# Nanobody mutations at the interface with a DUF2591 protein

The target is a DUF2591 domain-containing protein from Burkholderiales.

Target sequence: MKVAELEGALLDYWVARAQEIDGPFARGNYCFIRSGGADVIYSPSGDWARGGPIIEHARIQIVPQDVNHLRWSAYVDEGLKLGAVPVEQYGETPLVAAMRAYVASRFGDNVPDGGI

Starting nanobody, numbered sequentially along its chain: EVQLVESGGGLVQPGGSLRLSCAASGFTVSNSVISWVRQAPGKGLEWIGRIYFGGGTNYNPSLKSLVTISRDNSKNTLYLQMNSLRAEDTATYYCAKGSPYSSGSSYYLLRFAYWGQGTTVTVSS

Here is the predicted structure of the unmutated complex.
């Protein structure tokens, strides 16, 4: 499945997988992770408190830009000073664009089928 | 402990081909973004390409037609296939593993936290 098509709980699931969090799962409209012996909502694509630390640690560049009706571009530097091509993704919100770019920085343009 | 060990370098004639190996230990290659990088004598580091968690690849546009990165997950090993080699491809070749901003990386190499020792390729008549 293409990373550019990920949204909602599925996008959040793959962000958890990119973070190497053990045992994420989607149920209904939410992604959950195990934390402190409980299942908690994990929504980095919709919650700045979750997505912000990821943006900071991965140093994701976010640019307002209209591409195919998507209002934001996000870039992850993968060794640009050595001539590497940056990872680039798009989204309707800064968090969606950034979380897609983060997932693509680990998986490339496609995530494995299954895994929810 | 994360380790990367390159092998397969040597002397090759111009126009020849060579496959380099990068044996990984202490981590699973299919759960890592790993790059091939080279350094010619007296030159800076040059990124060749990378392989992602799912096996997708991305290459330096100037080298894209000459190189292919692949991996064998059962051997925890990745490969760099190089074709139509030229004298300017003489270099030490490294594989390097990224990590999300761990301390201890140099400031411009934040994406390459772990490096192998390198394997030397010499292209000469």
């Amino acid at each position: 499945m293409k990373v550019a098509e990920l949204e909602g709980a599925l996008l959040d699931y793959w962000v958890a997988r990119a973070q190497e969090i053990d045992g994420p799962f989607a149920r209904g409209n939410y992604c959950f992770i195990r934390s402190g012996g409980a299942d908690v909502i994990y929504s980095p694509s919709g919650d700045w408190a979750r997505g912000g630390p990821i943006i900071e640690h991965a140093r994701i560049q976010i640019v307002p830009q209209d591409v195919n009706h998507l209002r934001w571009s996000a870039y992850v530097d993968e060794g640009l000073k050595l001539g590497a091509v940056p990872v680039e993704q798009y989204g309707e919100t800064p968090l969606v664009a950034a979380m897609r770019a983060y997932v693509a920085s680990r998986f490339g343009d496609n995530v494995p089928d299954g895994g929810i | 402990e994360v380790q990367l060990v390159e092998s397969g370098g040597g002397l090759v004639q111009p126009g020849g081909s060579l496959r380099l190996s990068c044996a990984a230990s202490g981590f699973t290659v299919s759960n890592s973004v790993i790059s091939w990088v080279r350094q010619a004598p007296g030159k800076g580091l040059e990124w060749i390409g990378r392989i992602y968690f799912g096996g997708g690849t991305n290459y330096n546009p100037s080298l894209k037609s000459l190189v292919t990165i692949s991996r064998d997950n059962s051997k925890n090993t990745l490969y760099l296939q190089m074709n139509s080699l030229r004298a300017e491809d003489t270099a030490t070749y490294y594989c390097a593993k990224g990590s999300p901003y761990s301390s201890g990386s140099s400031y411009y190499l934040l994406r390459f936290a772990y490096w192998g020792q390198g394997t030397t390729v010499t292209v000469s008549s």

All structures and binding effects here are model predictions, and experiments might show something different.

## CDR2 and its target partners

Binder Phe53 rests against target Arg106 and Phe107, with a backbone hydrogen bond to Arg106. Would Phe53Ile make a stronger or weaker binder?

Result: Much stronger, as predicted, and this becomes the working design. Ile53 keeps those contacts. Binder Arg50 gains a salt bridge to target Glu78, while binder Val37 and Tyr52 reach target Leu82 and Val87, respectively. The smaller side chain may let the nanobody settle closer.

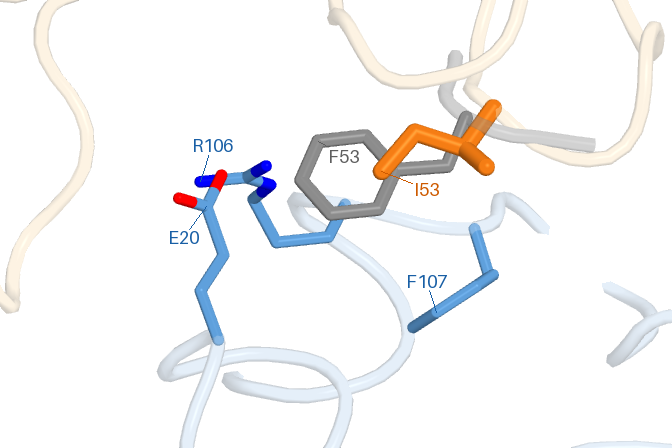
Phe53Ile, with the old side chain gray, the new one orange, and target Glu20, Arg106 and Phe107 blue. Throughout, dashed lines are the polar contacts of just the one model drawn; the text follows the consensus of the predictions, so the two can differ.

Binder Tyr52, next to Ile53, hydrogen-bonds to target Glu78 and covers Val87 and Ser105 through Gly108. True or false: Tyr52His/Ile53Val weakens binding?

Result: False; predicted binding is about the same, and the working design stays. Val53 keeps isoleucine's contacts, His52 bonds to the backbone of target Ala104 and Ser105, and binder Gly54 bonds to that of Phe107. These gains may offset losses that include the Glu78 salt bridge.

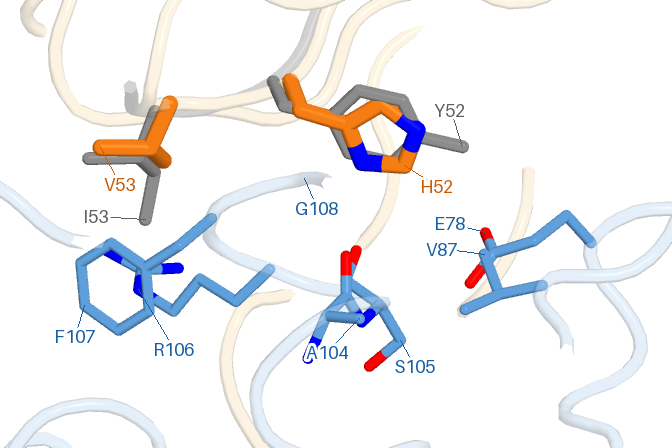
Tyr52His/Ile53Val with target Glu78, Val87 and Ala104 through Gly108.

Binder Arg50 pairs with target Glu78 and bonds to the backbone of Glu78 and Val85, while binder Ser106 has no stable contact. Does Arg50Gly/Ser106Thr improve affinity?

Result: No, predicted affinity drops sharply, and no reliable binding arrangement emerges. Losing arginine's charge and hydrogen bonds is the likelier cause, though the mutations come together.

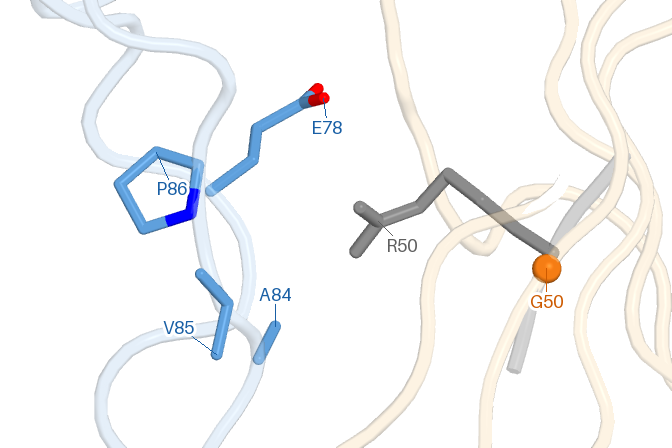
Arg50Gly with target Glu78, Ala84, Val85 and Pro86.

Arg50Leu/Tyr107Thr replaces the same arginine and a binder tyrosine that grazes target His57. Would you call this candidate stronger or weaker?

Result: Weaker, in the model. Neither new residue holds a target contact, and packing against target Leu82, Val85 and Val87 thins. Leucine supplies bulk, but this site probably needs arginine's polar tip.

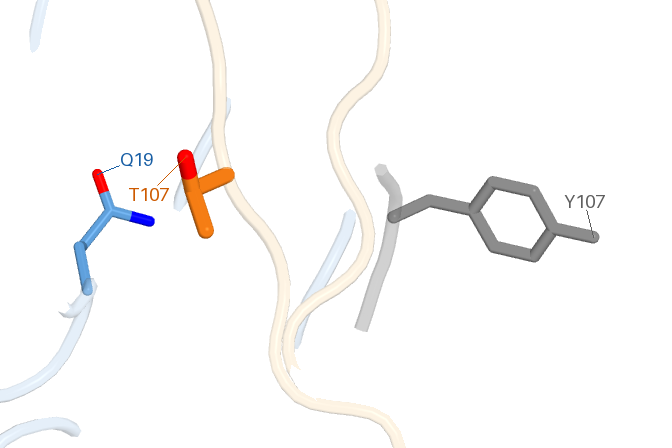
Tyr107Thr with target Gln19, the old binder overlaid on the new pose.

Binder Asn58 hydrogen-bonds to the backbone of target Val85. True or false: with Asn58Met, the nanobody binds less well than the working design?

Result: False; it is predicted to bind about as well, and the mutation is not kept. Met58 lies against Val85, and this nonpolar contact may compensate for losing both the hydrogen bond and binder Arg50's salt bridge.

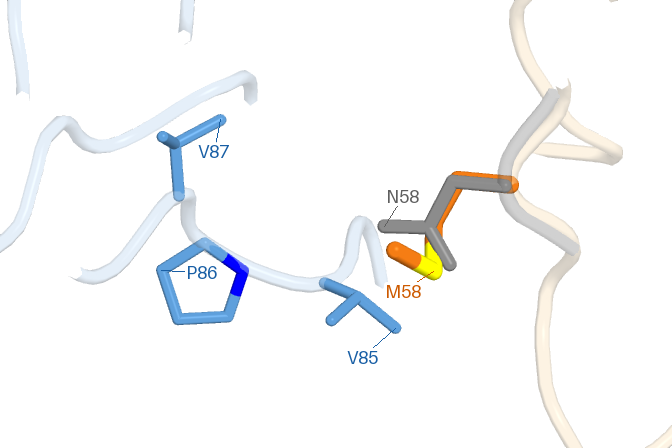
Asn58Met with target Val85, Pro86 and Val87.

Binder Ile53 sits against target Arg106 and Phe107. Can you tell whether Ile53Glu improves affinity?

Result: It does not; computed affinity drops. Glu53 keeps the contacts and adds a salt bridge to Arg106, but binder Val37 loses target Leu82 and binder Pro100 loses target Glu20. The charge pair may not repay the cost of drawing a carboxylate out of water.

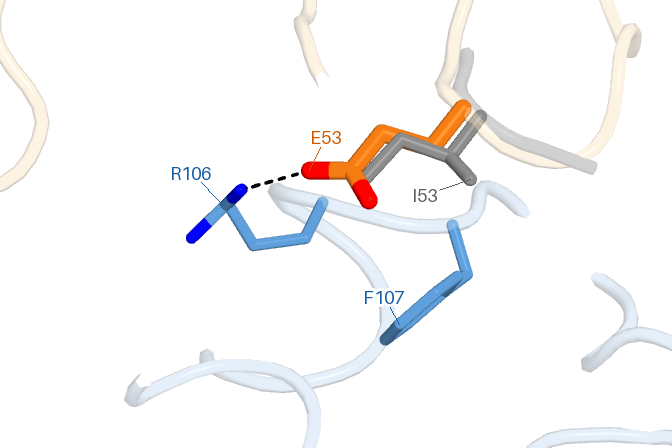
Ile53Glu with target Arg106 and Phe107.

## CDR1 and the loop tyrosines

Binder Val33 leans on target Arg106, and binder Arg50 holds target Glu78 and Val85. Would Val33Gln/Arg50Val give a stronger or weaker binder?

Result: A far weaker one is predicted, with no dependable placement on the target. Valine cannot make arginine's bonds, and glutamine may crowd Arg106, so either mutation could be responsible.

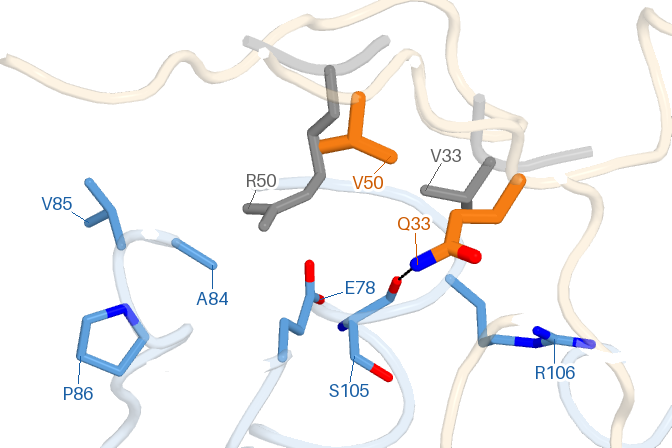
Val33Gln/Arg50Val with target Glu78, Val85, Ser105 and Arg106.

Val33Ile alone adds one carbon to that binder side chain beside target Arg106. True or false: binding suffers?

Result: True, predicted binding is far poorer, and the model cannot settle on a complex. No contacts are available to explain this, but the space may be too tight for anything larger than valine.

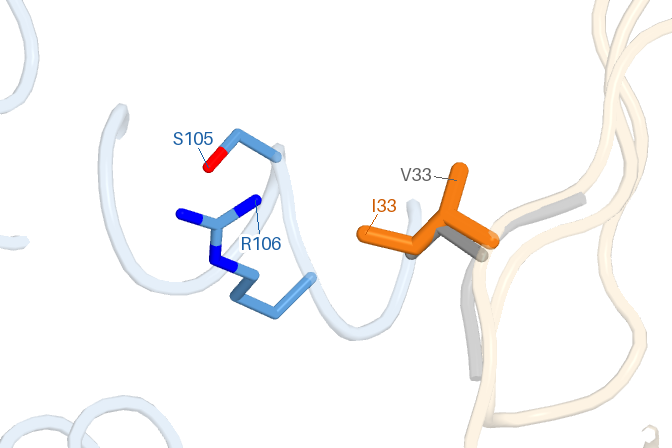
Val33Ile with target Ser105 and Arg106.

Binder Tyr52 spans target Glu78, Val87 and Ser105 through Gly108, whereas binder Tyr108 only brushes target His57 and Ala58. Does Tyr52Ser/Tyr108Ser improve affinity?

Result: No, modelled affinity falls steeply, leaving no trustworthy pose. The missing ring at position 52 is the main suspect, since serine covers little surface and the candidate with a histidine ring there holds up.

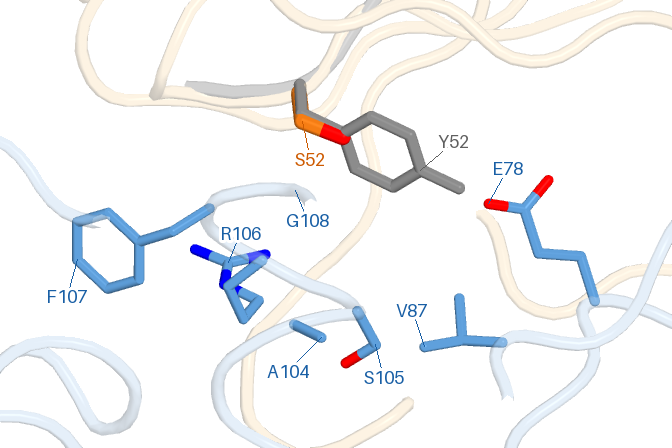
Tyr52Ser with target Glu78, Val87 and Ala104 through Gly108.

Ile53Val/Tyr101Phe trims the binder side chain facing target Arg106 and Phe107, and takes the hydroxyl from a tyrosine touching target Gln19. Is this candidate stronger or weaker?

Result: Weaker, by prediction, so the working design still carries only Phe53Ile. Val53 keeps its partners, while Phe101 leaves Gln19 and just skims target His57. Val53 is tolerated alongside His52, which points tentatively to position 101.

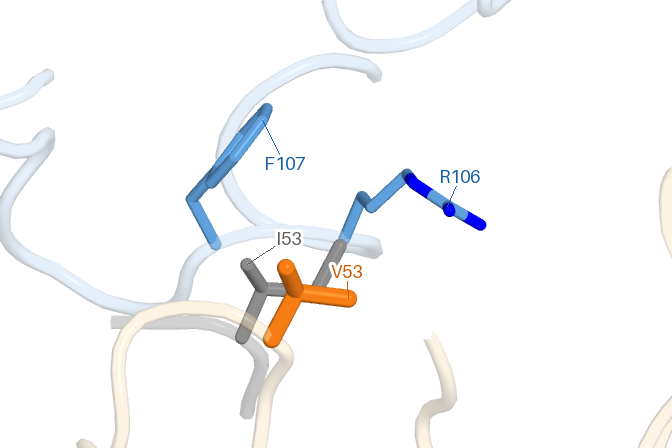
Ile53Val with target Arg106 and Phe107.

## Along CDR3

Binder Leu110 has no lasting contact, while binder Arg111 bonds to the backbone of target Asp77 and rests on Glu78. True or false: Leu110Asp/Arg111Gly weakens binding?

Result: False; predicted binding improves, and both mutations join the working design. Asp110 makes a backbone-to-backbone hydrogen bond with target Gly79 and meets Leu82, while Gly111 hardly reaches Asp77 and Glu78. Glycine's flexibility may let the neighboring backbone approach, though neither mutation is tested alone.

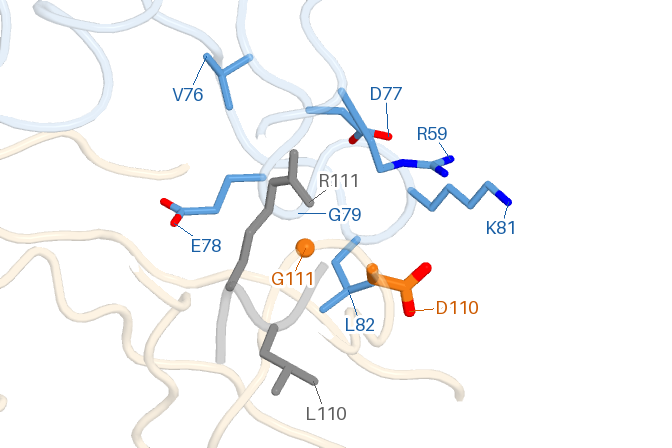
Leu110Asp/Arg111Gly with target Asp77, Glu78, Gly79 and Leu82.

Binder Ser102 has no regular partner, and binder Ser103 grazes target His57. Would Ser102Thr/Ser103Tyr improve affinity?

Result: No, expected affinity is steady, and the working design is unchanged. Thr102 forms a backbone hydrogen bond to His57, and Tyr103 lies against the same residue. The added contacts do not explain the lack of benefit.

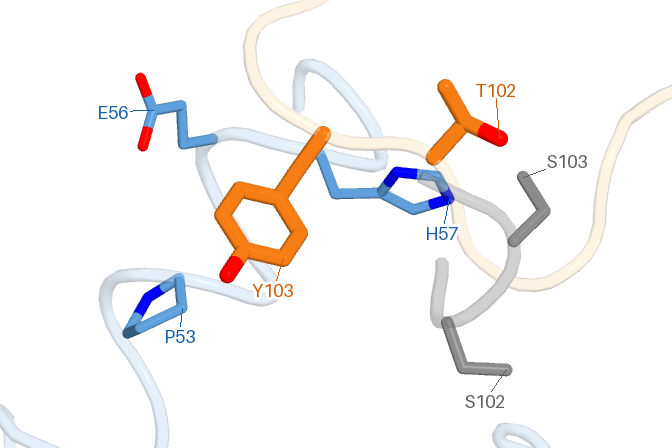
Ser102Thr/Ser103Tyr with target Pro53, Glu56 and His57, the old binder overlaid on the new pose.

Binder Tyr101 now only skims target Gln19, and binder Ser106 remains unengaged. If Tyr101Leu/Ser106His were made, would binding be stronger or weaker?

Result: Neither; the prediction is comparable, and the pair is not kept. Leu101 nestles against target His57 and Tyr102, while His106 finds no stable partner. Leucine seems an adequate substitute for a tyrosine so lightly involved.

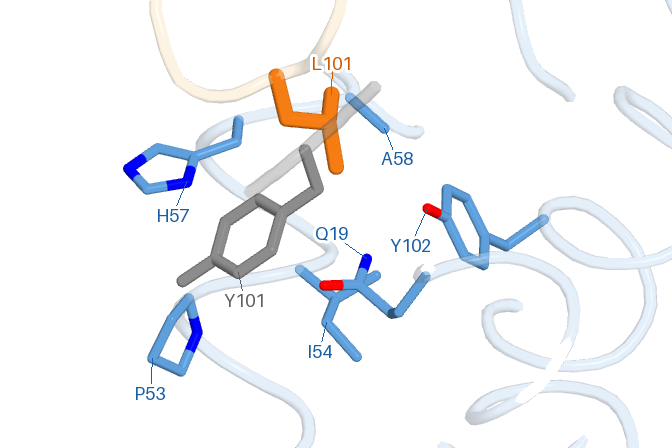
Tyr101Leu with target Gln19, His57, Ala58 and Tyr102.

Binder Arg50 still bonds to target Glu78 and Val85, and binder Tyr101 lightly touches target Gln19. True or false: Arg50Gly/Tyr101Ser binds less well than the working design?

Result: True, computed binding is weaker. Gly50 loses arginine's contacts, though Ser101 gains a backbone hydrogen bond to target His57 and binder Phe112 regains target Leu82. As before, the missing arginine probably drives the loss.

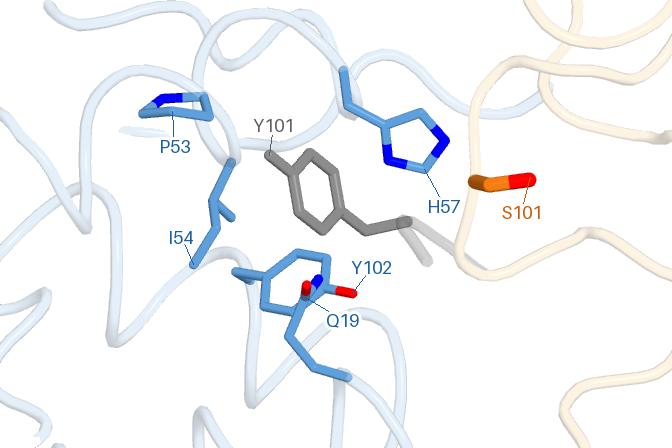
Tyr101Ser with target Gln19, His57 and Tyr102.

Ser103Gly/Ser106Arg replaces one binder serine that brushes target His57 and another with no settled contact. Does affinity improve?

Result: No, predicted affinity holds level, and the working design stays. Neither new residue engages the target consistently, which suggests these positions contribute little.

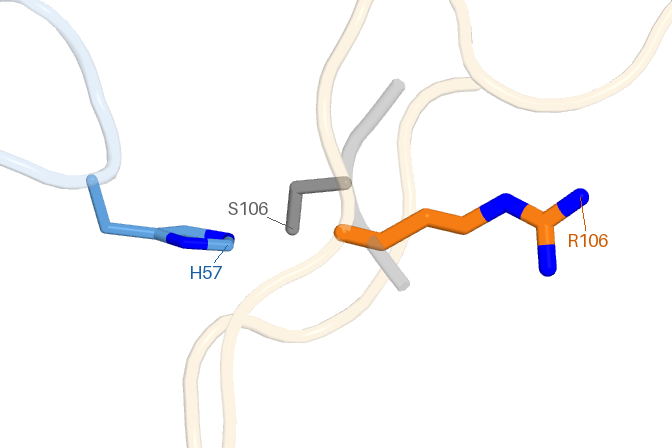
Binder mutation Ser106Arg with target His57.

Binder Gly98 scarcely reaches target Glu78, and binder Tyr108 only grazes target His57 and Arg59. Would Gly98Ser/Tyr108Gly make a stronger or weaker binder?

Result: Much stronger in the prediction, and both mutations are kept. Ser98 hydrogen-bonds to Glu78, while binder Gly108 has no stable contact. Binder Ser99, Pro100 and Tyr101 gain backbone hydrogen bonds to target Arg106, Tyr102 and Gln19, respectively. The new hydroxyl, the removal of a bulky ring, or both may let CDR3 lie more closely along the target.

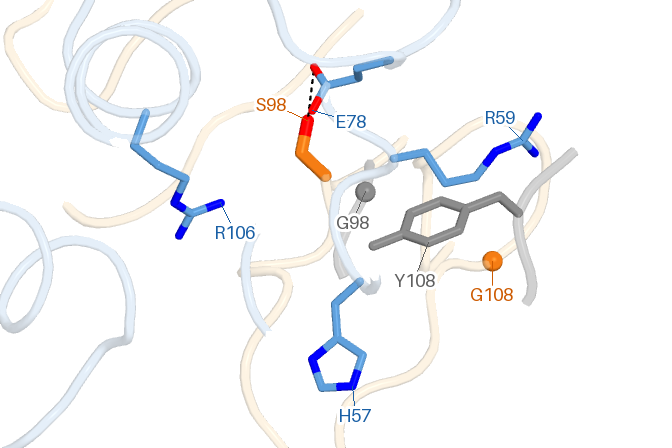
Gly98Ser/Tyr108Gly with target His57, Arg59, Glu78 and Arg106.

## The whole interface

The best candidate overall is Phe53Ile/Gly98Ser/Tyr108Gly/Leu110Asp/Arg111Gly, predicted to bind far better than the starting nanobody.

Its sequence: EVQLVESGGGLVQPGGSLRLSCAASGFTVSNSVISWVRQAPGKGLEWIGRIYIGGGTNYNPSLKSLVTISRDNSKNTLYLQMNSLRAEDTATYYCAKSSPYSSGSSYGLDGFAYWGQGTTVTVSS

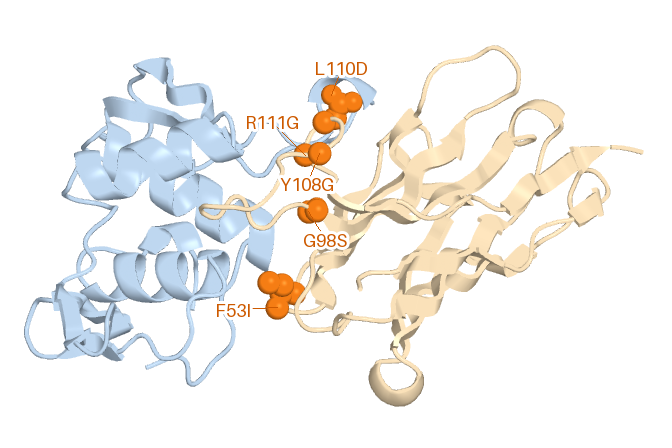
The final complex, with the target pale blue, the binder pale orange and side chains that differ from the start as orange spheres.

What does this target want from a binder?

The predictions favor polar partners around target Glu78: a salt bridge from binder Arg50 and hydrogen bonds from binder Ser98 and Tyr101. Target Leu82 takes nonpolar cover from framework residues Val37, Leu45 and Trp47. Around target Arg106 and Phe107, the favored binder side chains are valine at 33, a ring at 52 and a compact hydrophobic group such as isoleucine at 53.

In CDR3, the predictions favor a loop that can make backbone hydrogen bonds, with Ser98/Gly108 and Asp110/Gly111 supported only as pairs. In that arrangement, binder Tyr101 lies against target His57, Ala58, Val76 and Tyr102.

They argue against enlarging binder Val33, putting glutamate at 53, shrinking Tyr52 to serine or replacing Arg50, although the last two warnings rest on combined mutations. Changes at binder positions 102, 103 and 106 bring no predicted gain, even where they add contacts.